The target is a BLUF domain protein from Methylorubrum extorquens.

Target sequence: MIHQLVYYSHNTVPESGRSMISNMREILSASQRNNGRDGITGFLIFDKTYFIQILEGERSRVTDTYNRIARDSRHSTATIINVRDVPARLFPNWTMGGAMRTPEVQEVYLQHGFGGTLQPNRLKSDQVISLALDLQAFEVSRRQEQKLAS

Starting minibinder sequence: DEEAIEALNEFIIDLTDEYLRDKLSPEELEEFKEALREILSLSREGEDKLREAFEKMREVASRYPDDAQDEIEMFLEGTYYLARRRIRRRRRQ

The two are predicted to dock like this:
């Protein structure tokens, strides 16, 4: 069984003059480094106001990873949406995937009913998982289309 | 369906405004939003016209403030690829 933890946090990338996009890239990069060490896979969904993260792996590793995230000054208070055991990883090829909410992916968001800023306190974990899976599939398809066009 | 496509286009423009309104002058913001509308309208044309419009706006936007350039890249390229995907989808039908 794989431990699956879904949480959200306020995107508190400070008004310190850094680009919001640059700080999101740093969060993703740090997650990729740390998750590789701990055998964690998952997916990050960035919105302007919030980000949502799905963590998959061995229970104690996922729990320790979440606790480190919750203490990280780059995040506001992290809030768990759901925790469960699943039979297999949903993101097995990603130490941490990620998608920013860009014009290119808005059709995917709208198909899942997300027309405005995400409201994570009203989200069910299955909605988040479904969105993340479709965002992952869109990114794979986009990369393949760009490769063929080059 | 054309009504759904237009509604999505307007949402993209509103999202662009939300991300850039405090980084661009009002004149720069309207110039950028109009360029995105043009790129989206070209999704019913050919890829050559689309690429030309994209390259022109990339040059213009390179003069916008440095601290907006990550957002400029995200919205300009994202809109271009969306429009190109719409063209290619129609060709397959």
């Amino acid at each position: 069984m794989i431990h699956q933890l879904v949480y959200y946090s306020h995107n508190t990338v400070p008004e310190s003059g850094r680009s919001m996009i640059s700080n999101m890239r740093e969060i993703l990069s740090a997650s990729q480094r740390n998750n590789g060490r701990d055998g964690i896979t998952g997916f990050l969904i960035f919105d302007k106001t919030y980000f949502i993260q799905i963590l998959e792996g061995e229970r104690s590793r996922v729990t320790d990873t979440y606790n480190r995230i919750a203490r990280d000054s780059r995040h506001s208070t992290a809030t768990i949406i759901n925790v469960r055991d699943v039979p297999a990883r949903l993101f097995p090829n990603w130490t941490m995937g990620g998608a920013m909410r860009t014009p290119e992916v808005q059709e995917v968001y709208l198909q899942h009913g997300f027309g405005g800023t995400l409201q994570p306190n009203r989200l069910k974990s299955d909605q988040v998982i479904s969105l993340a899976l479709d965002l992952q599939a869109f990114e794979v398809s986009r990369r393949q289309e760009q490769k063929l066009a080059s | 369906d054309e009504e759904a496509i237009e509604a999505l286009n307007e949402f993209i423009i509103d999202l662009t405004d939300e991300y850039l309104r405090d980084k661009l002058s009002p004149e720069e913001l309207e110039e950028f939003k109009e360029a995105l509308r043009e790129i989206l309208s070209l999704s019913r044309e050919g890829e050559d016209k689309l690429r030309e419009a994209f390259e022109k706006m990339r040059e213009v936007a390179s003069r916008y403030p440095d601290d907006a350039q990550d957002e400029i890249e995200m919205f300009l390229e994202g809109t271009y690829y969306l429009a190109r995907r719409r063209i290619r989808r129609r060709r397959r039908q």

All structures and binding effects here are model predictions, so experiments might show something different.

## Mutant 1

Would p.Ile12Leu with p.Asp70Glu leave the binder binding any differently from the template (the best design so far, initially the starting sequence)?

Prediction: Yes, more weakly. In the template, Ile12 on binder helix 1 rests against target Pro103, while Asp70 on helix 4 hydrogen-bonds to target Ser19 and touches Ile21. The mutant cannot be placed reliably on the target, so either change could be responsible.

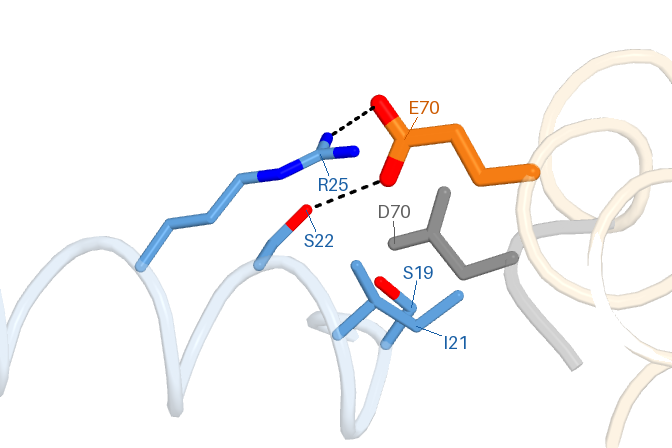
Position 70 with p.Asp70Glu near target Ser19 and Ile21, showing the old side chain in gray, the new in orange and target residues in blue. Only one of the repeated predictions is pictured each time, with dashes for its possible hydrogen bonds; the discussion ignores those that don't recur across predictions.

## Mutant 2

With p.Phe75Val, is binding tightened or loosened?

Prediction: Loosened, by the look of it. Phe75 on binder helix 4 covers target Pro103, and the mutant yields no dependable bound structure. Valine may be too short to cover that nonpolar ring.

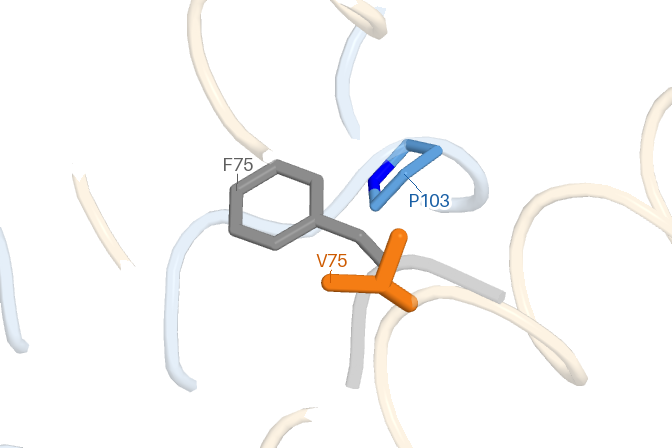
The p.Phe75Val mutation beside target Pro103.

## Mutant 3

Tighter or looser binding after p.Phe75Met and p.Gly78Ser?

Prediction: Much tighter, and this becomes the template. Met75 keeps the contact with target Pro103. Where Gly78 only grazes target Pro103 and Glu104, Ser78 sits against both and hydrogen-bonds to the Glu104 backbone and side chain. Binder Leu15 gains contact with target Arg101 and Thr102, and binder Tyr19 trades target Lys48 for a hydrogen bond to the Arg101 backbone. A small hydroxyl plausibly suits this loop's polar groups, though neither mutation is tested alone.

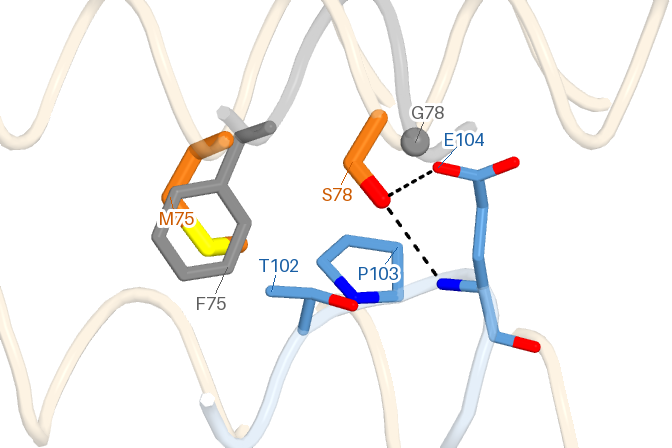
The p.Phe75Met and p.Gly78Ser mutations with target Thr102, Pro103 and Glu104.

## Mutant 4

Can I order p.Leu15Ile with p.Arg88Ser without worrying about losing binding?

Prediction: No, binding likely drops sharply. Leu15 on binder helix 1 lies against target Arg101, Thr102 and Gln106, whereas Ile15 meets only Pro103. Binder Ser78 also loses its hydrogen bonds to target Glu104. At position 88, serine gives up only a faint contact with target Ala149, so isoleucine's different branching seems the likelier cause.

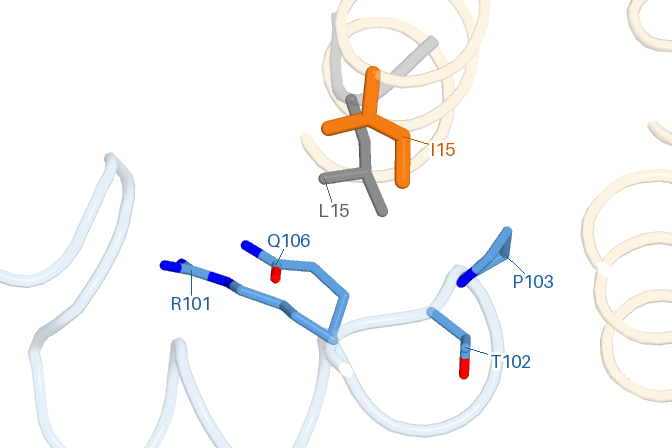
The p.Leu15Ile mutation among target Arg101, Thr102, Pro103 and Gln106.

## Mutant 5

How, does p.Leu15Asp with p.Arg89Ala fare against the template?

Prediction: It fares far worse. No trustworthy complex emerges. Binder Arg89 has no lasting target contact in this template, so suspicion falls on Asp15, which puts a short, charged side chain where leucine fits against the target loop.

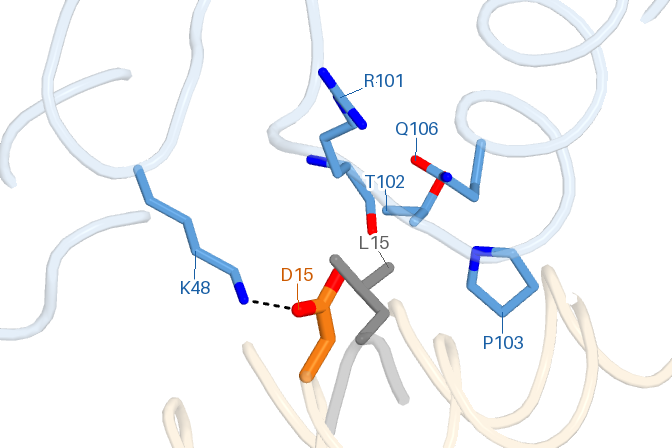
The p.Leu15Asp mutation near target Arg101, Thr102 and Gln106.

## Mutant 6

Where does p.Asp70Tyr with p.Arg85Tyr stand relative to the template in binding?

Prediction: Far behind. In the template, binder Asp70 hydrogen-bonds to target Ser19, and binder Arg85 forms salt bridges with target Glu104 and Glu145 while touching Phe138. The mutant's placement is uncertain, but bulky, neutral tyrosines cannot form salt bridges and may fit poorly at either end of helix 4.

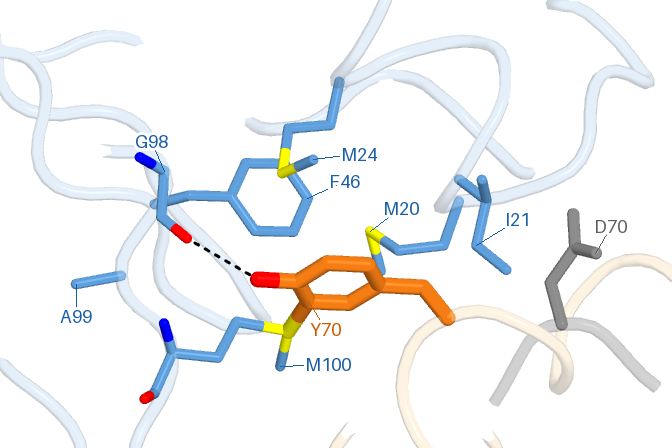
The p.Asp70Tyr mutation near target Met20, Ile21 and Met100.

## Mutant 7

Would p.Leu8Met with p.Phe11Trp make the binder bind any differently?

Prediction: Yes, much more weakly. Met8, like Leu8, touches target Gln106 and Glu107. Phe11 meets target Gln106, Leu110 and Gly115, but Trp11 lies against Arg101, Thr102 and Gln106, the very residues binder Leu15 now loses. The larger ring probably displaces the leucine, although Met8 may contribute.

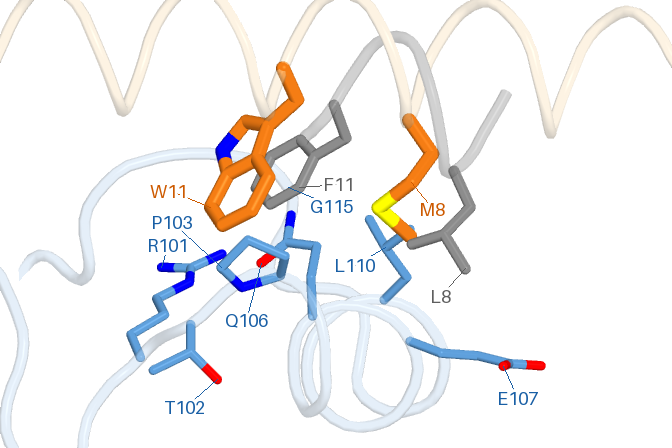
The p.Leu8Met and p.Phe11Trp mutations with target Arg101, Thr102, Gln106, Glu107 and Leu110.

## Mutant 8

Does p.Leu15Met tighten or loosen binding?

Prediction: It appears to loosen it. Met15 retains target Arg101 and Thr102 but exchanges Gln106 for Pro103, and binder Ser78 loses its bond to the target Glu104 side chain. Since this lone change stays hydrophobic, leucine's shape seems to matter too.

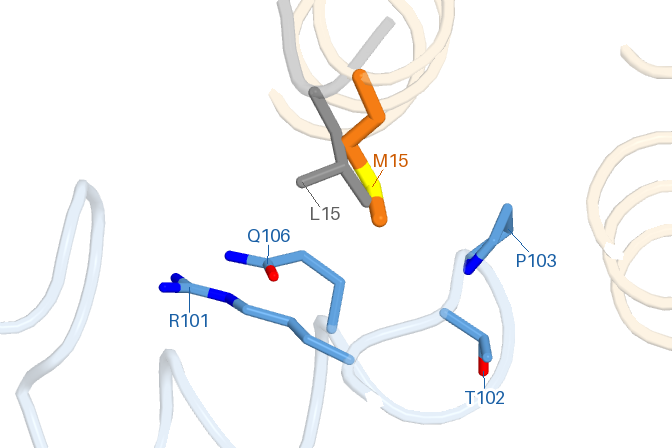
The p.Leu15Met mutation among target Arg101, Thr102, Pro103 and Gln106.

## Mutant 9

Tighter or looser binding after p.Ile12Val and p.Glu71Phe?

Prediction: Much looser. Val12 still reaches target Pro103. Phe71 on binder helix 4 keeps glutamate's contact with target Ile21, but its ring cannot hydrogen-bond to the Met20 backbone as Glu71 does. Binder Leu15 also slips off target Arg101 and Thr102. Both losses may count, and the mutations' shares cannot be separated.

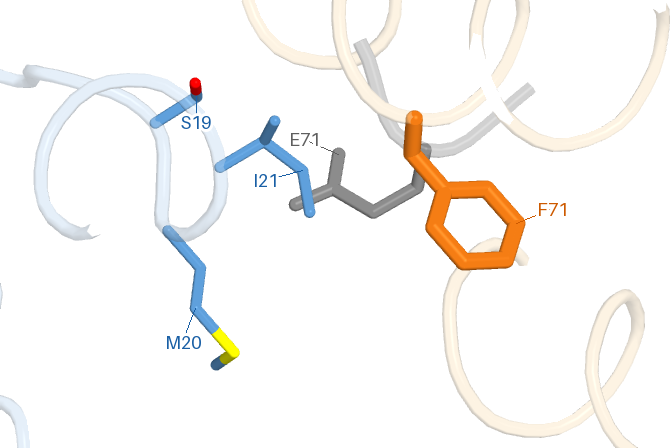
The p.Glu71Phe mutation beside target Ser19, Met20 and Ile21.

## Mutant 10

Can I order p.Phe11Ser without worrying about losing binding?

Prediction: Yes, binding should improve, and this becomes the template. Of phenylalanine's target partners, Gln106, Leu110 and Gly115, Ser11 keeps only Leu110. Contact with target Gln106 also passes from binder Leu15 to Ile12. The contacts do not explain the gain, though a smaller residue may let helix 1 settle more comfortably.

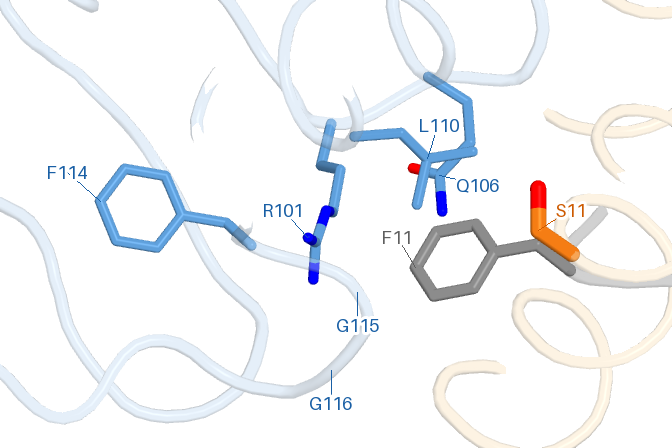
The p.Phe11Ser mutation near target Gln106, Leu110 and Gly115.

## Mutant 11

Briefly, how does p.Ser43Phe with p.Tyr81Arg fare against the template?

Prediction: About equally, and the template stays. Position 43 on binder helix 2 makes no stable target contact with either residue. On helix 4, Tyr81 only brushes target Glu104, whereas Arg81 forms a salt bridge with it. That pairing brings no clear net benefit, perhaps because water competes for the charges.

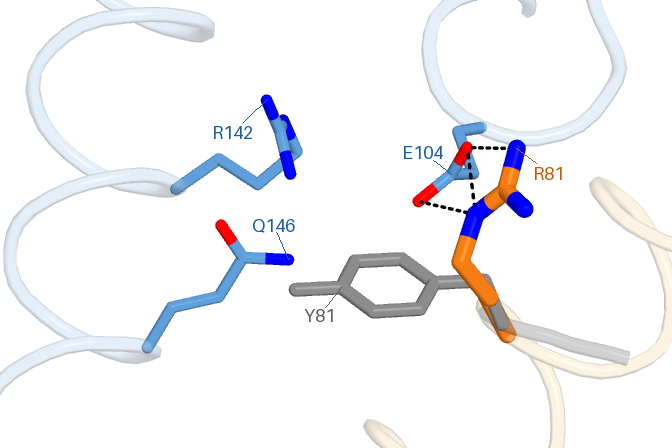
The p.Tyr81Arg mutation near target Glu104, Arg142 and Gln146.

## Mutant 12

Where does binding stand after p.Leu15His and p.Ser78Asn?

Prediction: Far behind the template. There, binder Leu15 rests on target Arg101 and Thr102, and binder Ser78 hydrogen-bonds to target Thr102 and Glu104. The mutant has no convincing bound arrangement. Histidine brings polarity to a packing site and asparagine may be too large for serine's niche, so either could disturb the grip on this loop.

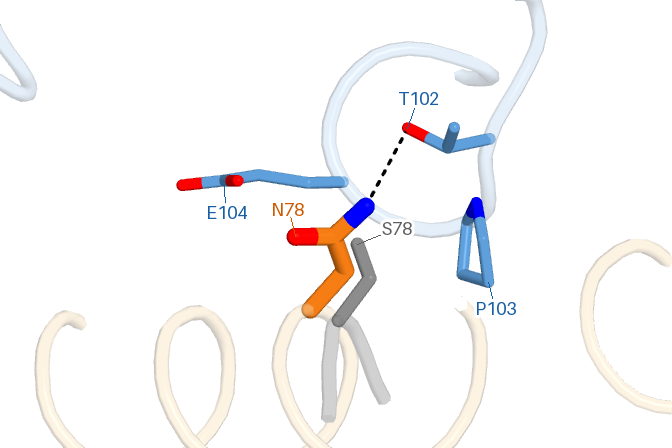
The p.Ser78Asn mutation beside target Thr102, Pro103 and Glu104.

## Mutant 13

Would p.Ser11Thr with p.Glu18Asp change how the binder binds?

Prediction: Yes, it binds more strongly and becomes the template. Thr11 keeps target Leu110 and adds packing and a hydrogen bond with Gln106. Glu18 on binder helix 1 hydrogen-bonds to target Thr117 and the Lys48 backbone but lies near the similarly charged Asp47. The shorter Asp18 gives up those bonds, avoids that repulsion and takes over a salt bridge to Lys48 from binder Asp22. Binder Leu15 also gains target Pro103 and Gln106. Either mutation, or both, could provide the benefit.

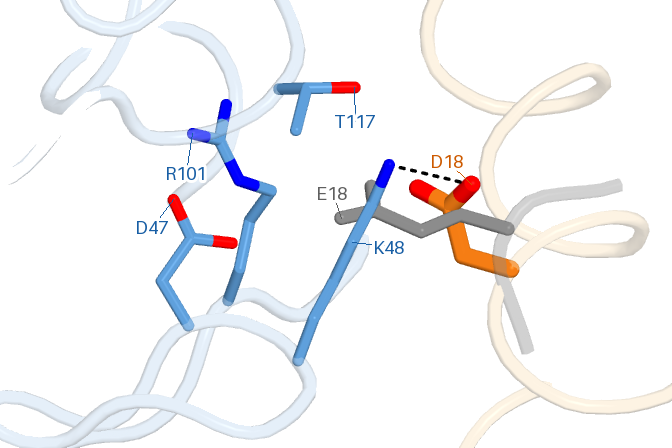
The p.Glu18Asp mutation near target Asp47, Lys48 and Thr117.

## Mutant 14

With p.Leu8Phe and p.Asp70Ser, is binding tightened or loosened?

Prediction: Greatly loosened, it seems. Phe8 extends leucine's contact with target Glu107 to Gln106 and Leu110, but Ser70 loses aspartate's hydrogen bond to target Ser19 and hardly reaches Ile21. Salt bridges from binder Asp18 to target Lys48 and binder Arg89 to target Glu145 disappear too. A weakened anchor at 70 or crowding at 8 could be responsible.

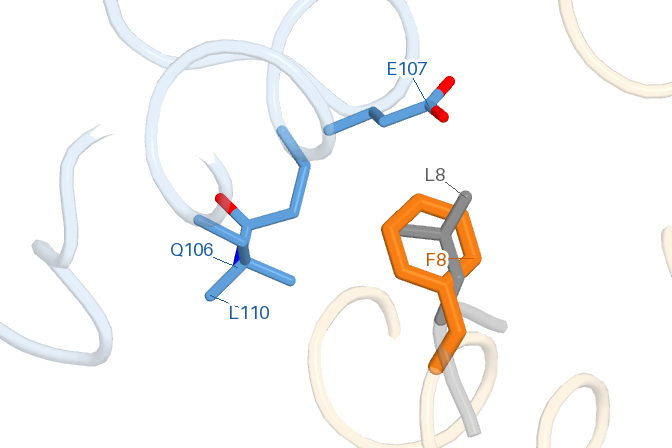
The p.Leu8Phe mutation against target Gln106, Glu107 and Leu110.

## Mutant 15

Tighter or looser binding after p.Leu8His and p.Met75Val?

Prediction: Looser. His8 keeps target Glu107, adds Gln106 and Leu110, and hydrogen-bonds to the Pro103 backbone. However, Val75 scarcely reaches target Pro103, which Met75 covers, and binder Thr79 loses it too. This echoes mutant 2 and points to valine's short reach, though histidine may share the cost.

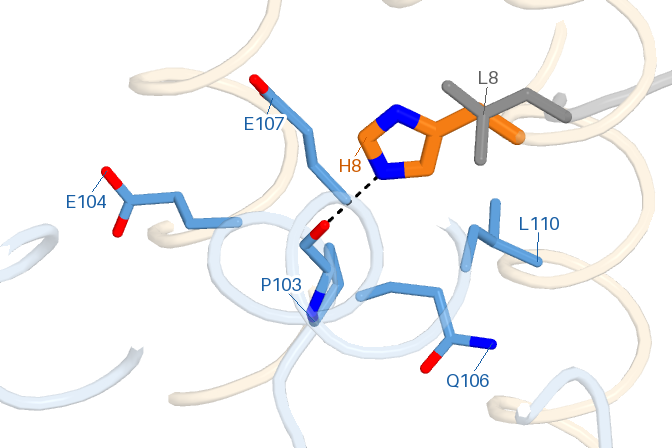
The p.Leu8His mutation near target Pro103, Gln106, Glu107 and Leu110.

## What this target wants

The best design is mutant 13, which carries p.Phe11Thr, p.Glu18Asp, p.Phe75Met and p.Gly78Ser and is predicted to bind far better than the start.

Final sequence: DEEAIEALNETIIDLTDDYLRDKLSPEELEEFKEALREILSLSREGEDKLREAFEKMREVASRYPDDAQDEIEMMLESTYYLARRRIRRRRRQ

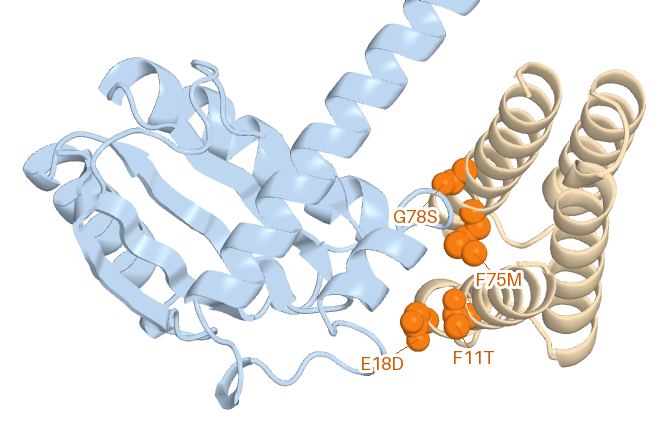
The final complex, with the target pale blue, the binder pale orange and side chains that differ from the start as orange spheres.

The predictions favor holding the target's Arg101 to Glu104 loop between binder helices 1 and 4. Binder Ile12, Leu15 and Met75 supply nonpolar packing around target Pro103, while the small Ser78 hydrogen-bonds to target Thr102 and Glu104. Position 11 does best with a small hydroxyl-bearing residue facing target Gln106 and Leu110.

Around this core, the favored design places binder Asp18 by target Lys48, binder Asp70 and Glu71 as hydrogen-bond acceptors for target Ser19 to Ile21, and binder Arg85 and Arg89 opposite target Glu145. These preferences are less certain, since those positions change only in pairs.

The predictions argue against replacing binder Leu15, shortening position 75 to valine or putting a large ring at 11. Every mutant altering binder Leu8 or Asp70 also falls behind, although each carries a second mutation. Extra contacts alone do not ensure better predicted binding, especially when they come at the expense of the grip on the central loop.